The target is rubredoxin from Paraburkholderia, or possibly one domain of it: MNDPADAVSLCAMQASTSSVPRFKIGICRGCGFVYSELEGEPALGVPAGTEWEALPEEWKCPRCDDPKAGFEVVVV

The starting design is a minibinder of 85 residues: SRNQREIMRLIYMAIELMQRANRLIDRNAENGEIVRRLERLAMMLKDLIRQAVRLAKRRESRGMRREIRRIRRRLERVRRELDQL

The site spans several of the target's strands and the loops beside them. The binder's first helix lays M8, Y12, I15 and M18 across a largely nonpolar surface made of target I27, G32, V34, V74 and V76. Its second helix covers target F23, F33 and V34, and pairs R54 and K57 with the target's acidic E39 and E41. All structures here are predictions, and every verdict on binding is computed from them rather than measured.

Would R50L, which replaces a second-helix arginine resting against target E39, be a step backward for this binder?

Yes, predicted binding worsens, and the starting design is kept. The variant cannot be placed reliably on the target, so there are no new contacts to explain the decline. Leucine removes a positive charge beside an acidic residue, but this result alone does not show that the charge matters.

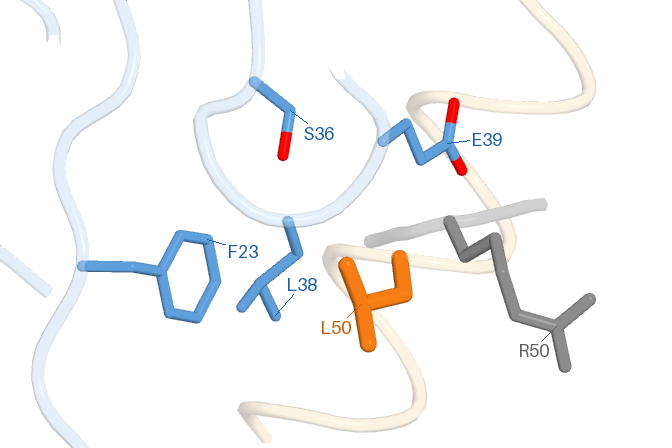
R50L is shown with target F23, S36, L38 and E39, with the old side chain in grey, the new one in orange and the target's residues in blue. Here and below, any dashes link polar atoms that lie close in one sampled model; some don't hold up in repeat predictions, and the text doesn't count them.

Does M18L, at a first-helix methionine that leans on target V76, favour or disfavour binding?

It disfavours binding in the prediction and is dropped. No dependable bound arrangement emerges. Leucine is also nonpolar, but it is branched and shorter, so it may fit this spot less easily than flexible methionine.

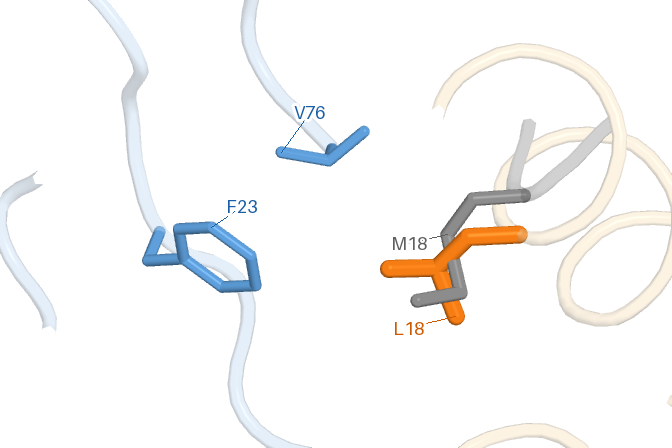
M18L is shown beside target F23 and V76.

Is binding lost with I25M, where the binder's first-helix isoleucine only grazes target T17?

No, predicted binding is preserved, though with no gain to carry forward. The methionine brushes target S19 and V20 instead. Neither side chain makes substantial contact, which probably explains why the exchange matters so little.

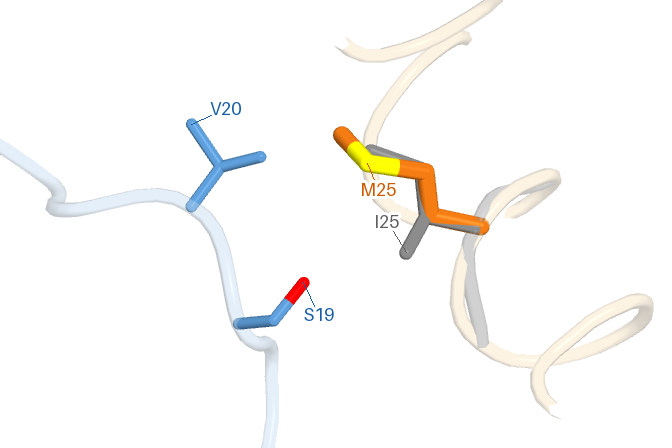
Binder mutation I25M appears with target S19 and V20, with the old binder laid onto the new pose.

Is binding enhanced by N22E, at a first-helix asparagine in light contact with target R22 and V76?

No, computed binding is greatly diminished, and the asparagine stays. The variant finds no convincing position on the target. Glutamate might seem a natural partner for target R22, but it is longer than asparagine and cannot donate a hydrogen bond, and either difference could count against it.

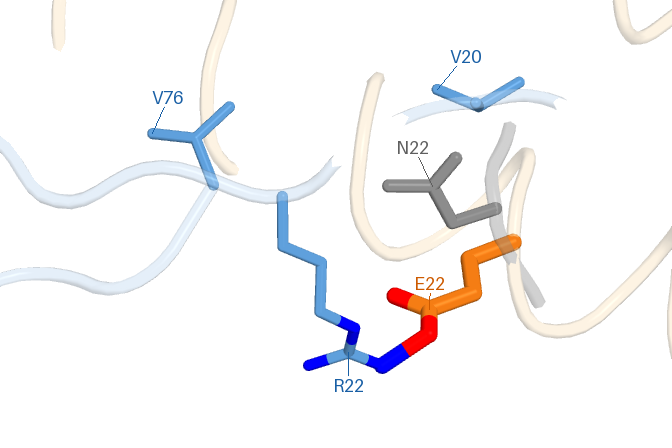
N22E is shown among target V20, R22 and V76.

Would Q19N, which shortens a first-helix glutamine hydrogen-bonded to the backbone of target V75, be a step backward?

Yes, modelled binding worsens sharply, and the mutation is discarded. How the variant would sit is uncertain. Asparagine keeps the amide but holds it one carbon closer to the helix, and because a strand's backbone has little freedom to move, the bond probably falls out of reach.

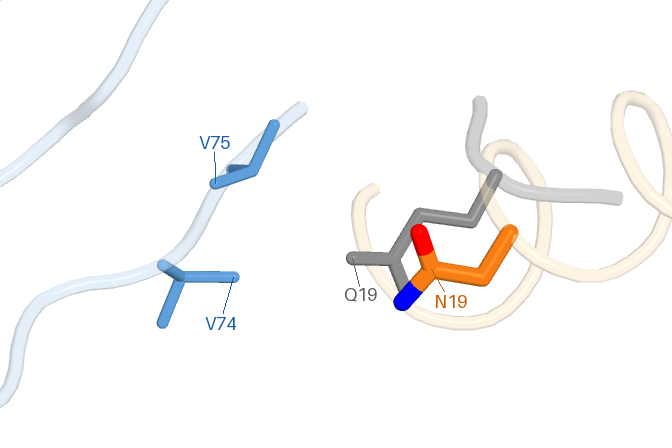
Q19N is shown next to target V74 and V75.

Does K46I, at a second-helix lysine lying against target F23, favour or disfavour binding?

It strongly favours predicted binding, and this variant becomes the best design so far. Isoleucine keeps the contact with target F23 and adds target P21, while binder M43 also settles against that proline. An aromatic ring and a proline form a nonpolar patch, which likely suits a compact hydrocarbon better than a flexible, charged lysine.

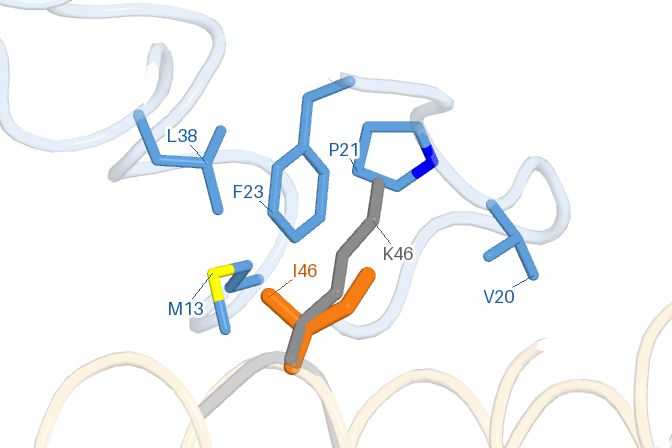
K46I appears with target M13, V20, P21, F23 and L38, with the old binder laid onto the new pose.

With K46I in place, binder R50 touches target L38 and forms a salt bridge with target E39. Is binding lost with R50L in this setting?

No, it is predicted to be preserved, and the arginine is retained. Leucine gives up the salt bridge but rests against target E39. The same mutation hurt the starting design, so the added packing around binder I46 may make the interface less dependent on position 50.

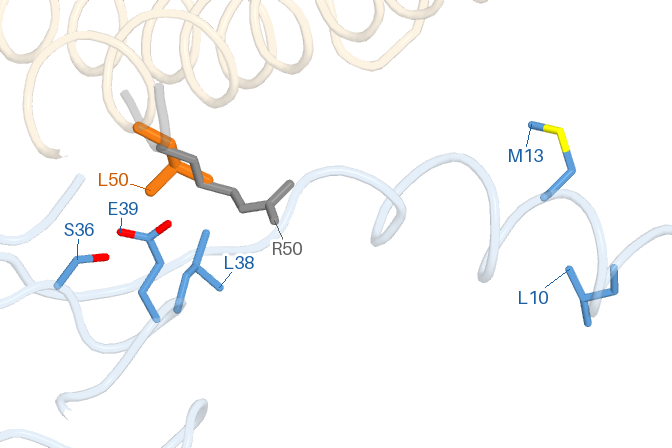
R50L is shown with target L10, M13, S36, L38 and E39.

Is binding enhanced by E39R, which reverses the charge of the binder's own E39, a second-helix residue lying against target S18 and V20?

No, expected binding is severely diminished, so the glutamate stays. No trustworthy complex is predicted, and the old contacts include no salt bridge whose loss would explain this. Arginine's bulk or charge may be hard to accommodate beside the target loop.

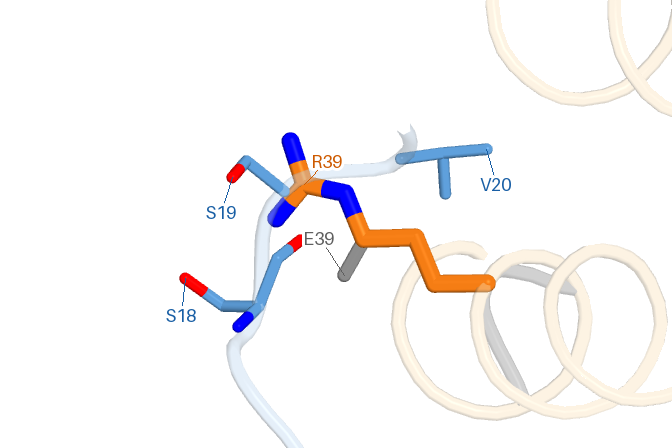
Binder mutation E39R appears with target S18, S19 and V20, with the variant laid onto the earlier design's pose.

Would I15F, at a first-helix isoleucine nestled among target I25, V74 and V76, be a step backward?

Yes, predicted binding worsens greatly, and the mutation is left behind. The variant has no well-defined placement. Isoleucine already meets three branched nonpolar side chains here, and a rigid ring is probably too large for the space between them.

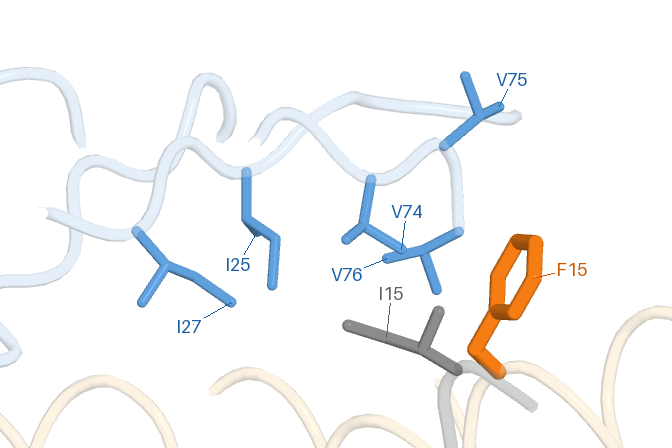
I15F is shown against target I25, I27, V74, V75 and V76.

Does Q4V, at a glutamine early in the first helix that just reaches target R63, favour or disfavour binding?

It disfavours computed binding and is not adopted. Valine makes no lasting contact with the target. Losing so faint a touch hardly explains the result, although valine's poor fit to helical backbones could contribute.

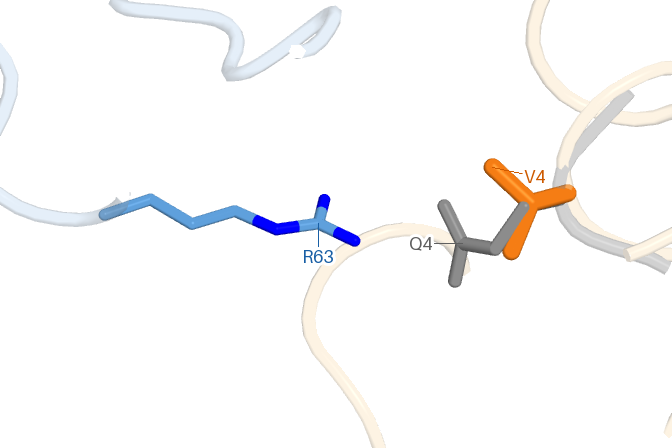
Q4V is shown near target R63.

Is binding lost with A56S, at a second-helix alanine in marginal contact with target R63?

No, the prediction shows a gain, and A56S joins K46I in the best design so far. Residue 56 now makes a hydrogen bond to target R63 through its backbone. Since the new hydroxyl is not the bonding group, serine may help indirectly, through a small shift in local geometry.

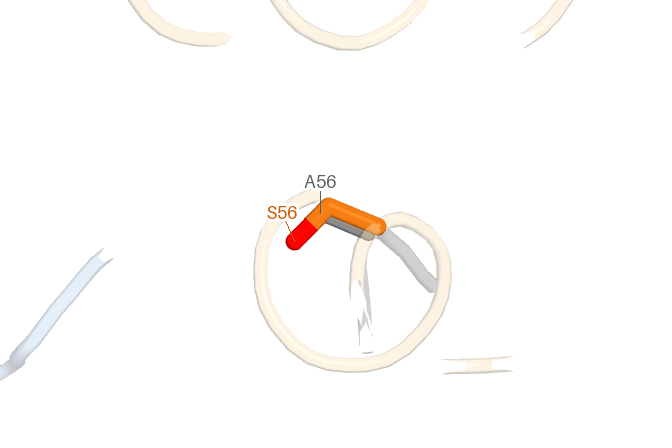
A56S is shown alone, with no target residue close enough to be drawn.

Is binding enhanced by I49F, where the second-helix isoleucine only skims target F23 and I25?

Yes, modelled binding is enhanced, and I49F is carried forward with K46I and A56S. The ring presses against target F23, I25 and S36. On the binder's first helix, M8, I11 and M18 gain contacts with target G32, V34 and F23 respectively, while I15 loses its contact with target V76. Phenylalanine seems to fill spare room here, whereas at binder position 15 it replaced a residue that was already closely surrounded.

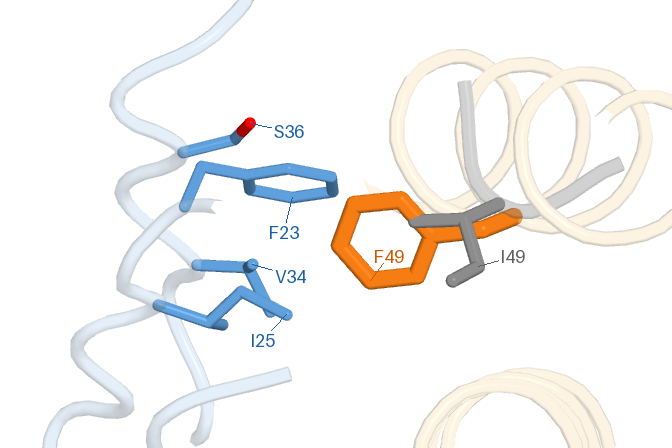
I49F is shown with target F23, I25, V34 and S36.

Would R50E, which makes an acid of the arginine touching target L38 and salt-bridged to target E39, be a step backward?

No, in the prediction it is more like standing still, and the best design so far is unchanged. Glutamate lies against target E39, bringing like charges close, but it also hydrogen-bonds to target S36. That bond may offset the repulsion, or charge may simply count for little here.

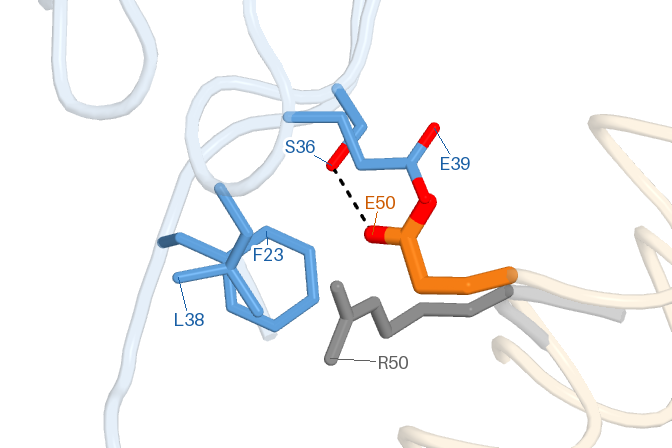
R50E is shown beside target F23, S36, L38 and E39.

Does R50K, which keeps a positive charge where that arginine meets target L38 and E39, favour or disfavour binding?

It is predicted to do neither, so it is not taken up. Lysine touches both target residues without forming the salt bridge, which suggests that the bridge adds little to this design.

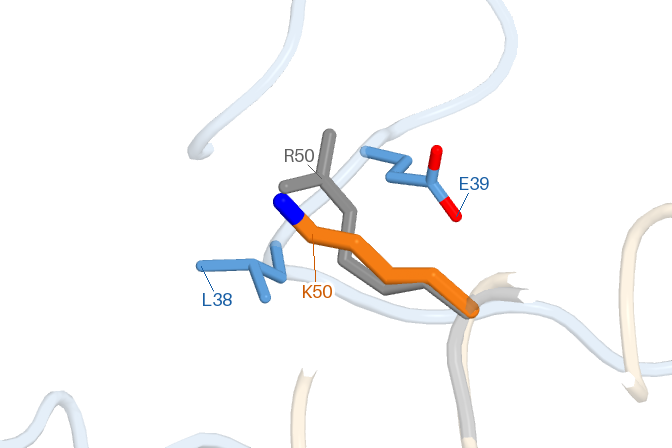
R50K is shown with target L38 and E39.

Is binding lost with R50A, which removes most of the side chain that reaches target L38 and E39?

No, computed binding is preserved, and arginine again stays. Alanine makes only a glancing contact with target E39. With leucine, glutamate, lysine and alanine all tolerated in designs carrying K46I, position 50 appears to bear little of the load in that setting.

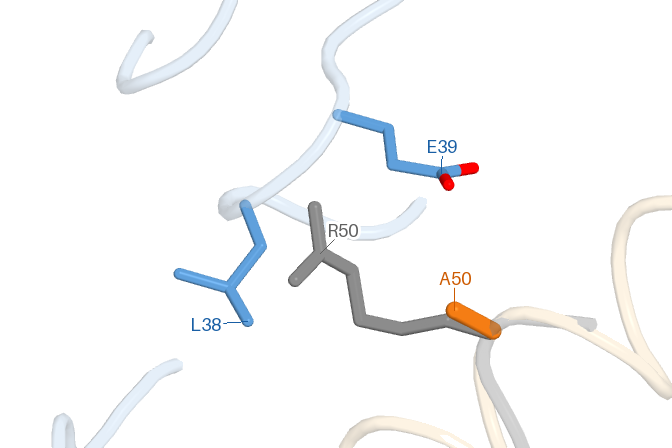
R50A is shown near target L38 and E39.

Is binding enhanced by M43Y, at a second-helix methionine resting on target V20 and P21?

No, predicted binding is essentially unaltered, and methionine is kept. Tyrosine holds both contacts and adds hydrogen bonds to the backbone and side chain of target S19. Such bonds may largely replace ones made with water, leaving little net benefit.

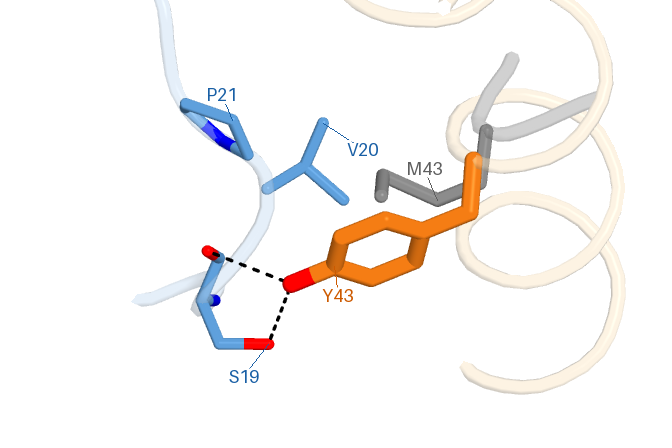
M43Y is shown with target S19, V20 and P21.

Would M43W, which puts a still larger ring where methionine meets target V20 and P21, be a step backward?

No, modelled binding stands about still, and the mutation is set aside. Tryptophan covers the same two target residues. Methionine, tyrosine and tryptophan all seem to supply enough nonpolar surface for this part of the loop.

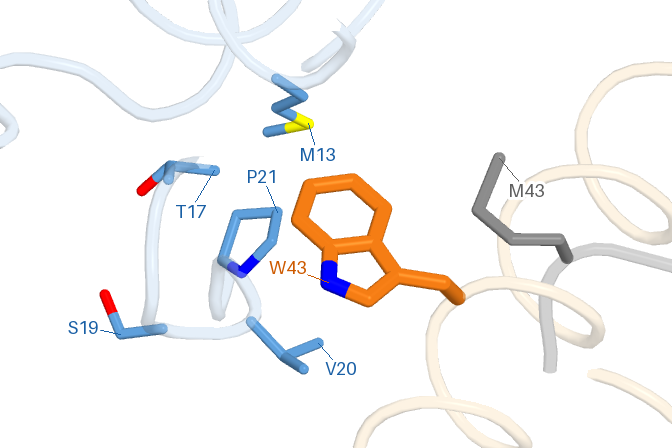
M43W is shown among target M13, T17, S19, V20 and P21.

In the best design so far, binder N22 lies against target R22 and hydrogen-bonds to the backbone of target V76. Does N22I favour or disfavour binding?

It strongly disfavours predicted binding and is rejected. Isoleucine touches target F23 instead, and its side chain cannot make the hydrogen bond. Binder D26 also loses its salt bridge with target R22, and binder M43 parts from target V20. Together with N22E, this suggests that the position needs a small, neutral hydrogen-bonding group, which may also keep neighbouring contacts aligned.

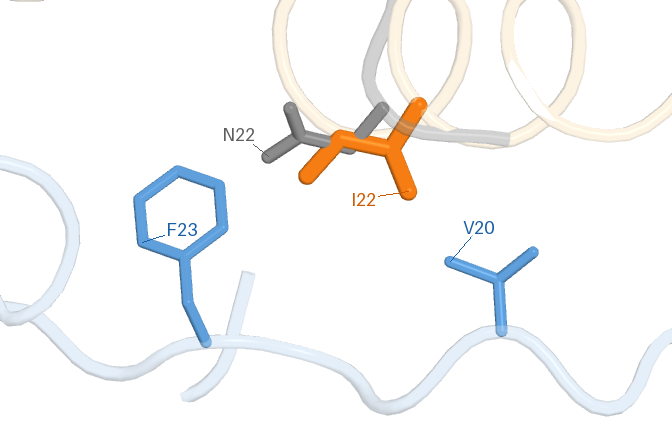
N22I appears with target V20 and F23, with the old binder laid onto the new pose.

Is binding lost with V53L, at a second-helix valine seated on target V34?

No, it is expected to be preserved, and valine remains. Leucine keeps the contact with target V34 and reaches target E39, while binder Y12 loses its hydrogen bond to target E72. These changes may cancel, or each may be minor.

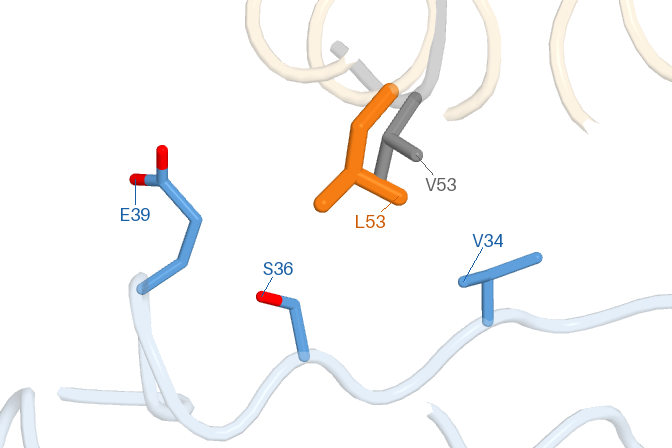
V53L is shown beside target V34, S36 and E39.

The best design overall carries K46I, I49F and A56S. Its interface is modelled with confidence, and it is predicted to bind far better than the starting design.

Its sequence is: SRNQREIMRLIYMAIELMQRANRLIDRNAENGEIVRRLERLAMMLIDLFRQAVRLSKRRESRGMRREIRRIRRRLERVRRELDQL

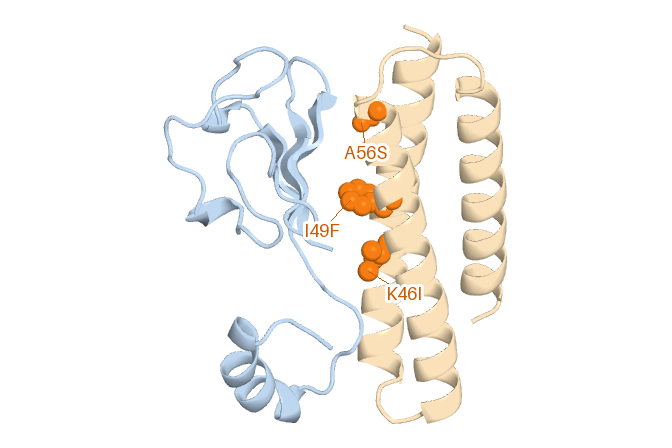
The whole final complex is shown with the target in pale blue, the binder in pale orange and the side chains that differ from the start as orange spheres.

What does this target want from a binder?

The predictions favour nonpolar side chains sized to the surface around target P21, F23 and I25, with isoleucine at binder position 46 and phenylalanine at 49. On the first helix they prefer isoleucine at 15, against target I25 and V74, and flexible methionine at 18, against target F23 and V76. They also favour neutral amides of suitable length, binder Q19 and N22, bonded to the backbone of target V75 and V76. Serine is preferred to alanine at binder position 56, possibly for an indirect reason.

Once that packing is in place, the predictions allow some freedom in the binder: position 50 accepts varied sizes and charges, 43 accepts large aromatic rings, and 53 accepts leucine, though none of these improves the design. They argue against a bulky ring at 15, leucine at 18, a shorter amide at 19, an acidic or nonpolar replacement at 22, valine at 4, and arginine in place of the binder's E39.